The target is an SMI1/KNR4 family protein from Pseudomonadota, and the sequence used may be one domain of it.

Target sequence: MSFIDKLIAAGLNQERPIAGISEKEILDLERKENVTLPGSYRQFLEECGRSAGLFQRDADFFYPAIRKLKEELKEMLKEERLEFDLPRNAFVFGAYQGCQYCLFFCDGNDDPPVYLITDAGGAAVKISENFSGYVEKAICEYRGAFMRVNAIGLEG

Starting binder, the first reference: MSKSEEEVIAELKRLVARVLARLARLGPERPLKAGPIERLSVIADESQKLTPEERAVFHRELRKFFREHPELL

The predicted pose of the binder on its target:
């Protein structure tokens, strides 16, 4: 099942289109960060890399914003005086309010583990065994957030 | 010729205050709303309008704010 199909099944295809980015835009990311992106993430970008309805509506998660996230993470680490040496092969694919950053390592794994770094400090923490599973879990969380409002049936 | 850092910080403190006032109207204690995602989408929309320099200051102030008000995340 594609990422688009999962977003539609979750009812998240609202307010913004579900739209991917071009091969040229994917190559822009790879050249900027000097990495080869994992196949699972490349698939996400092709299907949903520009926008994804309500999914990740509160985040920097889409092109072109994702071009800047590694630089912003390095800046946060410096400002918060956190001792973490971000590997050259790290790719930061999501961020929340400049406080939390999601990343994986471009090491040839087609569906790599996902890590979280926050302004609270410490090392990067593994939060998913693979990127595709991270996205599936995140879709469930966003569905749950909006289902609560719909089930109550109130304006608010 | 560029704005001083103090002027940028002052402008972004006013932006943060406006965003937080909007968040207060949505309310974390209103269980009938979509909760944190709706509130945090307002912050994301405002930050996406900023230059890189303004975003850096905005994020710094947000980190301070959320450390003092973790219940709003």
């Amino acid at each position: 099942m594609s990422f688009i199909d999962k977003l539609i099944a979750a009812g998240l295809n609202q307010e913004r289109p579900i739209a991917g980015i071009s091969e040229k835009e994917i190559l822009d990311l790879e050249r900027k960060e000097n990495v080869t992106l994992p196949g699972s993430y490349r698939q996400f970008l092709e299907e949903c890399g520009r926008s994804a309805g309500l999914f990740q509506r509160d985040a920097d998660f889409f092109y072109p914003a994702i071009r800047k996230l590694k630089e912003e993470l390095k800046e946060m680490l410096k400002e918060e005086r956190l001792e973490f040496d971000l590997p050259r092969n790290a790719f930061v694919f999501g961020a929340y309010q400049g406080c939390q950053y999601c990343l994986f390592f471009c090491d040839g794994n087609d569906d790599p583990p996902v890590y979280l770094i926050t302004d609270a400090g410490g090392a990067a923490v593994k939060i998913s065994e693979n990127f595709s599973g991270y996205v599936e879990k995140a879709i469930c969380e966003y569905r749950g957030a909006f289902m609560r409002v719909n089930a109550i049936g109130l304006e608010g | 010729m560029s704005k001083s850092e103090e002027e940028v910080i002052a402008e972004l403190k006013r932006l943060v205050a406006r965003v937080l006032a909007r968040l207060a109207r949505l309310g974390p204690e209103r269980p009938l709303k979509a909760g944190p995602i709706e509130r945090l989408s307002v912050i994301a929309d405002e930050s996406q309008k900023l230059t890189p320099e303004e975003r850096a200051v905005f994020h710094r102030e947000l980190r301070k704010f959320f450390r003092e008000h973790p219940e709003l995340l």

Every structure and binding outcome below is computed, not measured, so experiments could give a different picture.

## Variant 1: R30K/R63E

This variant combines R30K, in a loop of the binder, with R63E, in its third helix. Predicted binding is reduced, and the reference stays as it is. Neither the reference nor the variant has a reliably predicted placement on the target, so no contact can explain the result. In chemical terms, R30K keeps a positive charge while R63E reverses one, but the pair does not show which substitution matters.

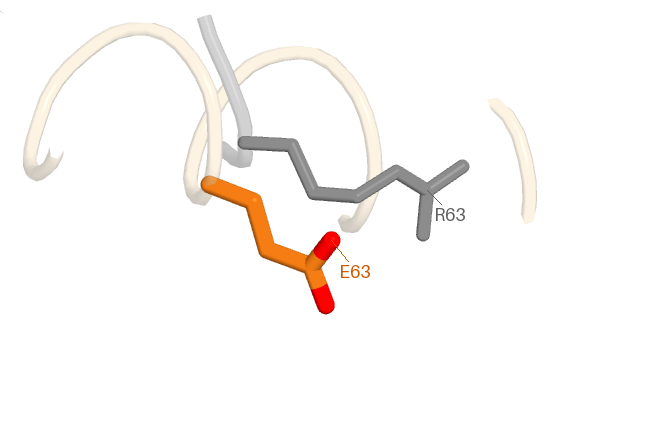
Close-up of R63E, with the old side chain in gray and the new one in orange; no residue of the target, which is blue in these views, is close enough to be drawn. These views use one predicted model apiece and draw its polar contacts as dashes; the discussion ignores those that don't recur across predictions.

## Variant 2: L32I/D45Y

L32I changes the shape of a loop side chain but not its greasy character, and D45Y replaces a negative charge in the binder's second helix with an aromatic ring. Predicted binding is reduced again, and the reference is kept. The placement remains uncertain before and after, so the cause stays open, as does the share of each substitution.

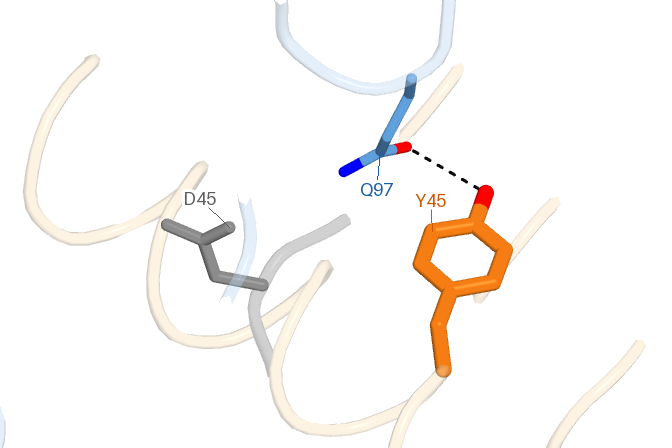
Close-up of D45Y, with the old binder laid onto the new pose and target residue Q97 drawn.

## Variant 3: L40V/A44Q

Both substitutions lie in the second helix. L40V trims a hydrophobic side chain, and A44Q swaps a small one for a longer, polar one. Predicted binding is unchanged, so the reference is not replaced. With no dependable placement for either design, the result says little about positions 40 and 44, and two opposing effects could be hidden in it.

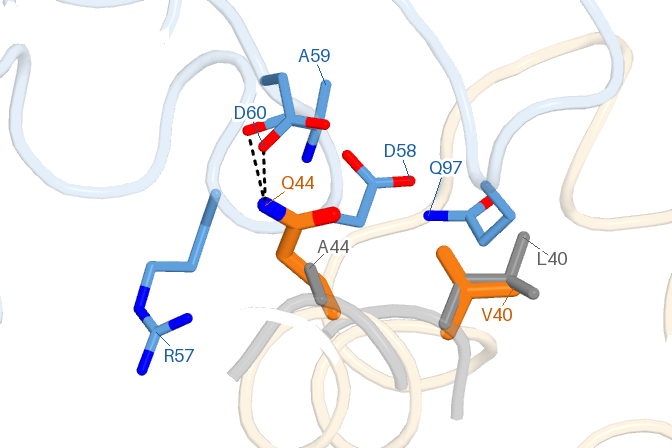
Close-up of L40V and A44Q, with target residues R57, D58, A59, D60 and Q97 drawn.

## Variant 4: L26E/Q48R

L26E puts a negative charge in a binder loop, and Q48R puts a positive one in the second helix. Predicted binding is improved, and this variant becomes the reference. Its placement is now predicted with confidence. R48 forms a salt bridge with the target's D60, and its side chain hydrogen-bonds to the backbone of A59. E26 has no lasting contact with the target. The new charge pairing at R48 probably contributes, though the two substitutions are not separated here.

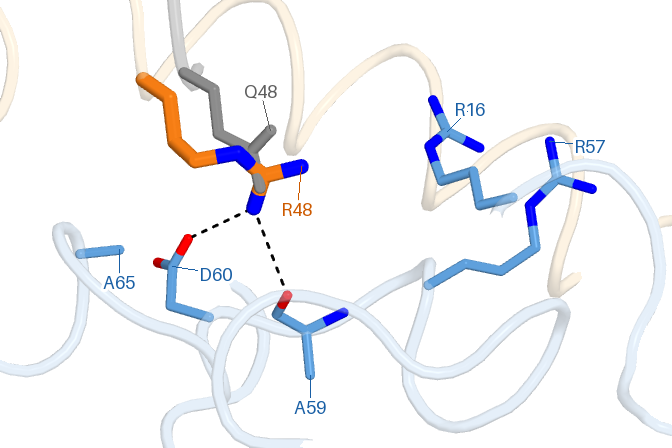
Close-up of Q48R, with target residues R16, R57, A59, D60 and A65 drawn.

## Variant 5: R60W/L73F

R60W replaces a charged side chain in the third helix with a large aromatic one, while L73F enlarges the hydrophobic residue at the end of the chain. Predicted binding is greatly reduced, and the reference stands. In the reference, R60 lies against the target's E79, and L73 makes only slight contact with Q100. The variant has no reliable placement, so both contacts are lost from view. One likely factor is that tryptophan cannot offer E79 a positive charge, but L73F may also play a part.

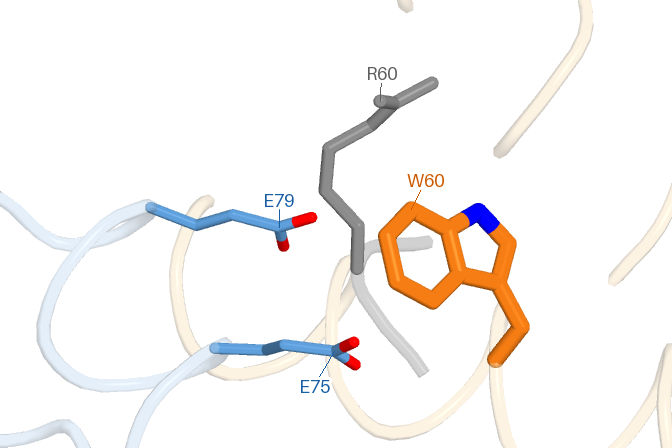
Close-up of R60W, with the variant laid onto the earlier design's pose and target residues E75 and E79 drawn.

## Variant 6: L32R/R48L

Here a loop leucine becomes arginine (L32R), and the arginine at position 48 in the second helix becomes leucine (R48L). Predicted binding is reduced, so R48 and L32 both stay in the reference. L32 had packed against the target's R148 and I152, and R32 holds no lasting contact. L48 loses the salt bridge with D60 and the hydrogen bond to the A59 backbone, keeping only light contact with D60 and A65. Elsewhere, the binder's F66 no longer packs on C99. Both substitutions plausibly hurt: one sets a positive charge near R148, and the other removes the partner of D60.

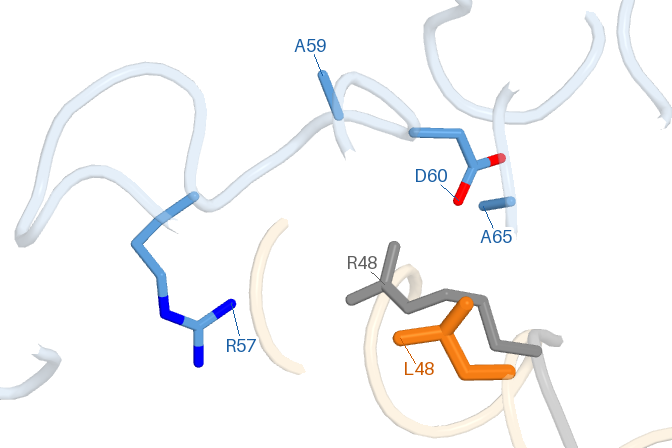
Close-up of R48L, with target residues R57, A59, D60 and A65 drawn.

## Variant 7: R55H/R63N

Two arginines of the third helix are replaced, one by histidine (R55H) and one by asparagine (R63N). Predicted binding is greatly reduced, and the reference is retained. There, R55 forms a salt bridge with the target's E72. R63 does more: it pairs with E79 and E80, packs on M76, E80, C99 and D119, and hydrogen-bonds to the backbone of G98. None of this can be traced in the variant, whose placement is unreliable. Weaker positive charge facing an acidic patch is a reasonable explanation, without saying which position costs more.

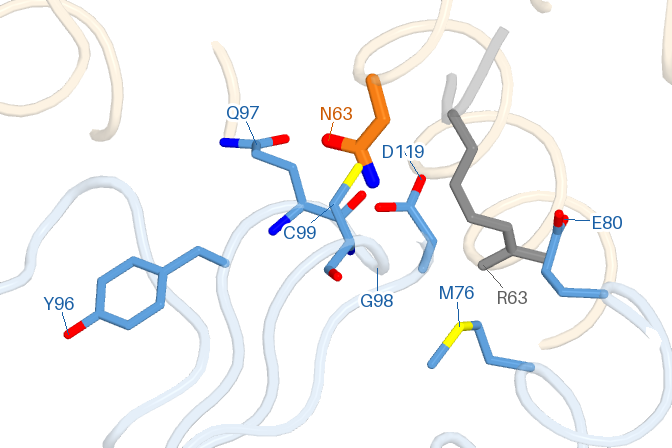
Close-up of R63N, with the variant laid onto the earlier design's pose and target residues M76, E80, Y96, Q97, G98, C99 and D119 drawn.

## Variant 8: R39Y

A single substitution in the second helix, R39Y, exchanges a positive charge for an aromatic ring with a hydroxyl group. Predicted binding is greatly improved, and the variant becomes the reference. The gain belongs to this substitution alone, yet neither R39 nor Y39 has a lasting contact with the target. Elsewhere, L73 now packs on Y96, while S41 loses its hydrogen bond to the R57 backbone. These small exchanges do not account for so large an effect.

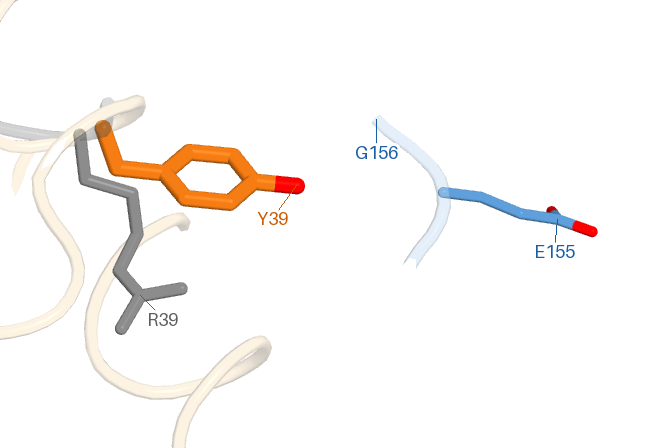
Close-up of R39Y, with target residues E155 and G156 drawn.

## Variant 9: A44E/R63L

A44E brings a negative charge into the second helix, and R63L removes a positive one from the third. Predicted binding is greatly reduced, and the reference is unchanged. In it, the small A44 packs on the target's D58, and R63 keeps its salt bridges with E79 and E80 along with its surrounding contacts. The variant has no trustworthy placement. Both substitutions look unfavorable on charge grounds, since E44 would sit near an aspartate and L63 cannot pair with glutamates, but their effects are not separated.

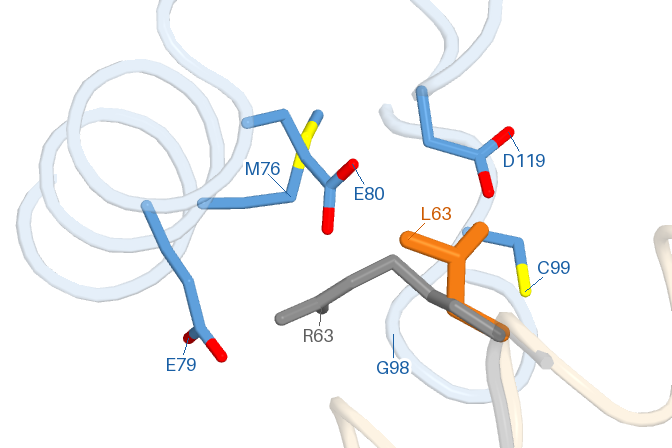
Close-up of R63L, with the variant laid onto the earlier design's pose and target residues M76, E79, E80, G98, C99 and D119 drawn.

## Variant 10: R48Y/R60K

R48Y puts an aromatic, uncharged side chain in the second helix, and R60K keeps the positive charge in the third. Predicted binding is greatly reduced, and the reference remains. Y48 still hydrogen-bonds to D60 and to the backbone of A59 and D60, but the salt bridge with D60 is gone. K60 only grazes E79, which R60 had paired with. The whole binder also shifts: I37 loses its packing on D58 and F146, and L40 loses its backbone hydrogen bond to Q97. New contacts from V42 to L154, S47 to Q97 and L62 to C99 do not make up for this. The lost charge pairing may contribute, but the shift prevents a clean reading.

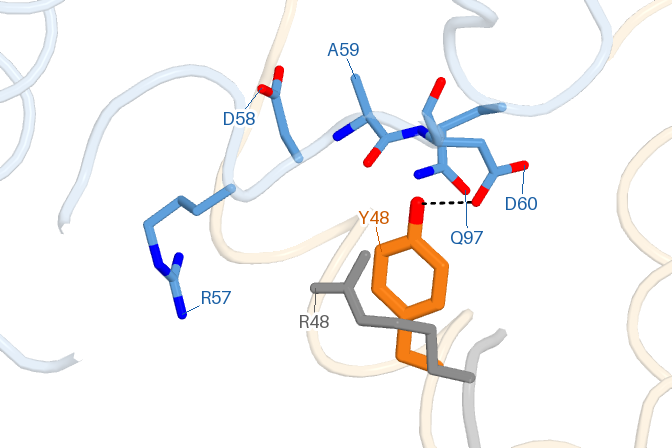
Close-up of R48Y, with the old binder laid onto the new pose and target residues R57, D58, A59, D60 and Q97 drawn.

## Variant 11: G27P

G27P places a rigid proline in a binder loop, directly before P28. Predicted binding is reduced, and G27 stays in the reference. Neither residue has a lasting contact with the target, and the one listed change, L73 gaining contact with Q97, would not suggest a loss. The cause may lie in the loop's own shape, because proline restricts the backbone.

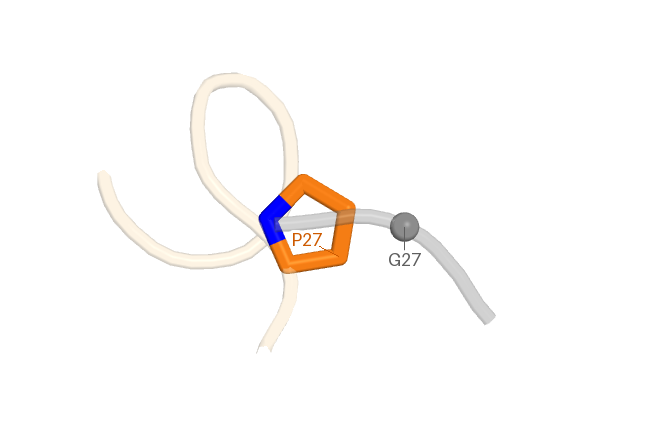
Close-up of G27P, with no target residue close enough to be drawn.

## Variant 12: E26R

At loop position 26, E26R reverses the charge. Predicted binding is reduced, and E26 is kept. Neither side chain holds a lasting contact with the target. The variant even gains interactions elsewhere, with S41 hydrogen-bonding to the R57 backbone and D45 forming a salt bridge with R16. The contacts therefore leave the reduction unexplained.

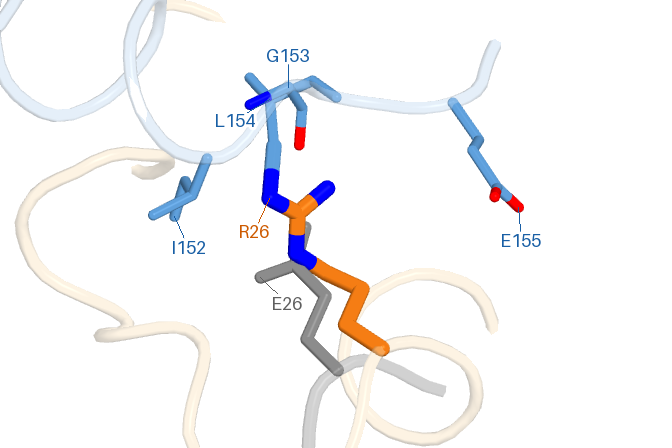
Close-up of E26R, with the old binder laid onto the new pose and target residues I152, G153, L154 and E155 drawn.

## Variant 13: A34F

A34F replaces a small loop residue with a bulky aromatic one. Predicted binding is reduced, and A34 remains in the reference. A34 packs on the target's A145, whereas F34 packs on V149 instead. L40 gains contact with Q97, and L73 loses Y96. The larger ring may simply fit less well where alanine sat.

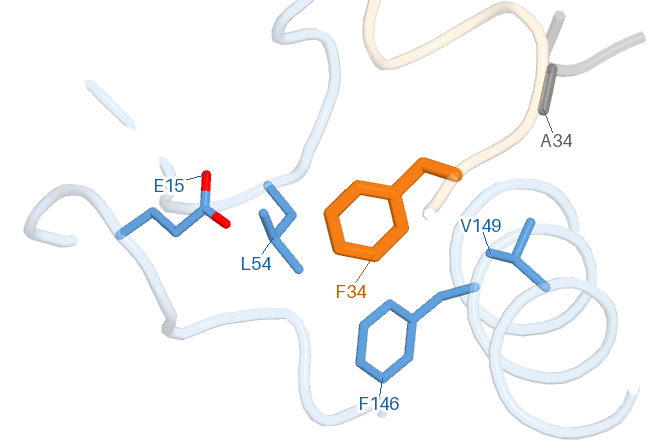
Close-up of A34F, with the old binder laid onto the new pose and target residues E15, L54, F146 and V149 drawn.

## Variant 14: I43F/R60D

I43F enlarges a hydrophobic residue in the second helix, and R60D reverses a charge in the third. Predicted binding is greatly reduced, so neither substitution is carried forward. In the reference, I43 makes only light contact with Q97, while R60 packs on E79 and forms a salt bridge with it. The variant's placement is unreliable. Aspartate would be expected to repel E79, which makes R60D a likely contributor, though I43F cannot be cleared.

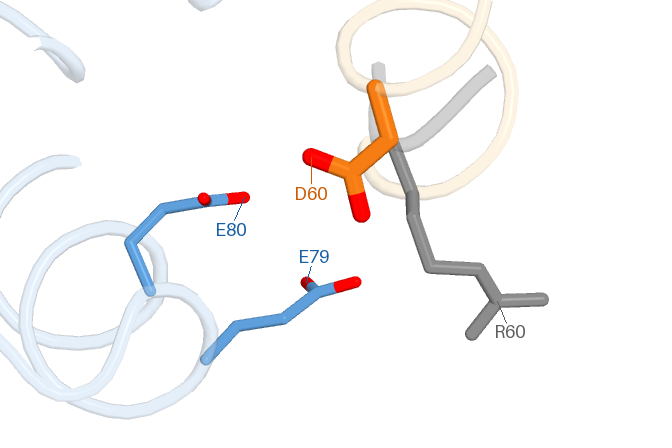
Close-up of R60D, with the variant laid onto the earlier design's pose and target residues E79 and E80 drawn.

## Variant 15: A24G/G27P

G27P returns, now joined by A24G, another substitution in the same loop region. Predicted binding is improved, and this variant becomes the reference. Neither position has a lasting contact with the target. Elsewhere, E38 gains packing on V149, and L73 moves from Y96 to Q97, while L62 loses Q97. Since G27P alone reduces predicted binding, the gain depends on A24G being present. Glycine's flexibility may help the loop accommodate proline, but A24G is never tested alone.

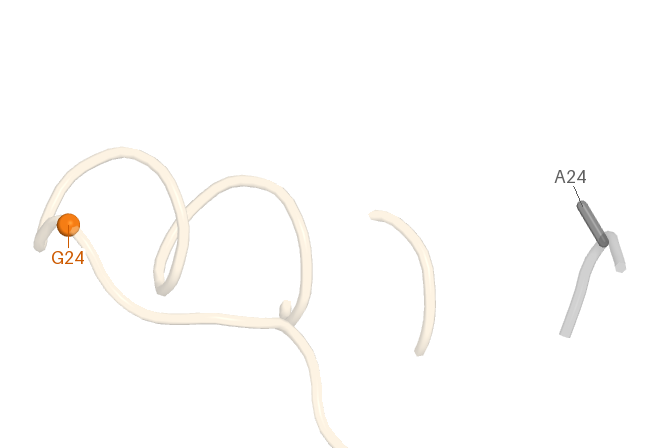
Close-up of A24G, with the old binder laid onto the new pose and no target residue close enough to be drawn.

## Variant 16: E6D

E6D shortens an acidic side chain in the first helix while keeping its charge. Predicted binding is unchanged, and the reference keeps E6. Neither side chain has a lasting contact with the target, which fits the lack of effect. The only listed difference is R48 coming close to the target's R57, a pairing of like charges.

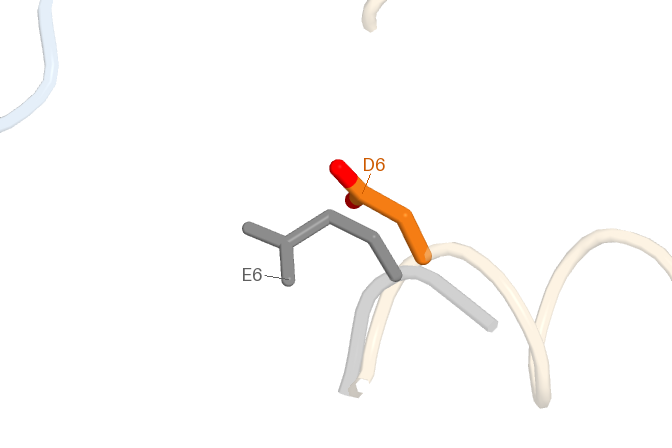
Close-up of E6D, with no target residue close enough to be drawn.

## Variant 17: A44N/R60L

A44N adds a polar side chain in the second helix, and R60L removes a charge from the third. Predicted binding is reduced, and the reference stays in place. N44 gains side-chain hydrogen bonds to the backbone of R57 and A59, and packs on A59 as well as D58. L60 still packs on E79 but cannot form R60's salt bridge, and R63 loses its own salt bridge with E79. The weaker charge pairing around E79 probably outweighs the gains at N44, although the substitutions are not separated.

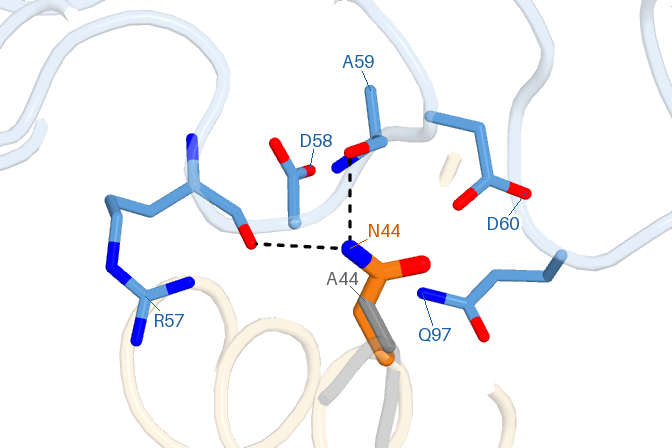
Close-up of A44N, with target residues R57, D58, A59, D60 and Q97 drawn.

## Final design and what the target favors

The best design overall is the A24G/G27P variant, which also carries L26E, Q48R and R39Y. Its predicted binding is greatly improved over the starting binder.

Final binder sequence: MSKSEEEVIAELKRLVARVLARLGREPPERPLKAGPIEYLSVIADESRKLTPEERAVFHRELRKFFREHPELL

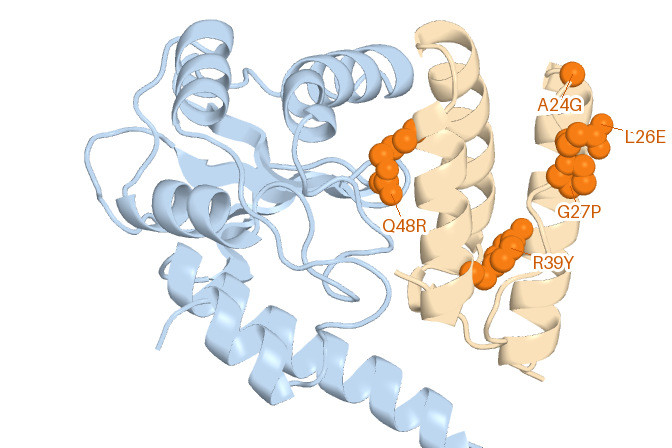
The whole final complex, with the target in pale blue, the binder in pale orange and the side chains that differ from the start shown as orange spheres.

The predictions favor a binder that meets this target's acidic surface with well-placed arginines. In the third helix, R63 is the center of the interface, reaching E79, E80 and the G98 backbone. Glutamate, asparagine and leucine there all accompany reduced predicted binding, though always beside a second substitution. R60 pairs with E79, and tryptophan, lysine, aspartate and leucine all fare worse, again in company. R55 pairs with D60 and E72, and R67 with E80 and D119, but R67 is never varied and R55 only together with R63.

In the second helix, position 48 also favors arginine, which pairs with D60. Leucine and tyrosine do worse in its place, each as part of a pair. Position 44 suits a small residue beside D58; glutamate is best avoided, while the evidence on glutamine and asparagine is inconclusive. I37 supplies hydrophobic packing against D58, Y142 and F146, and F66 and L73 do the same around Q97 and C99. A34 is better left small.

Some gains come from positions without lasting contacts. Y39 is strongly favored over arginine, and E26 over arginine, for reasons the contacts do not show. Proline at position 27 is favored only together with G24. For this target, then, the predictions advise keeping the arginines, avoiding negative charge opposite its acidic residues, and testing loop substitutions in combination as well as alone.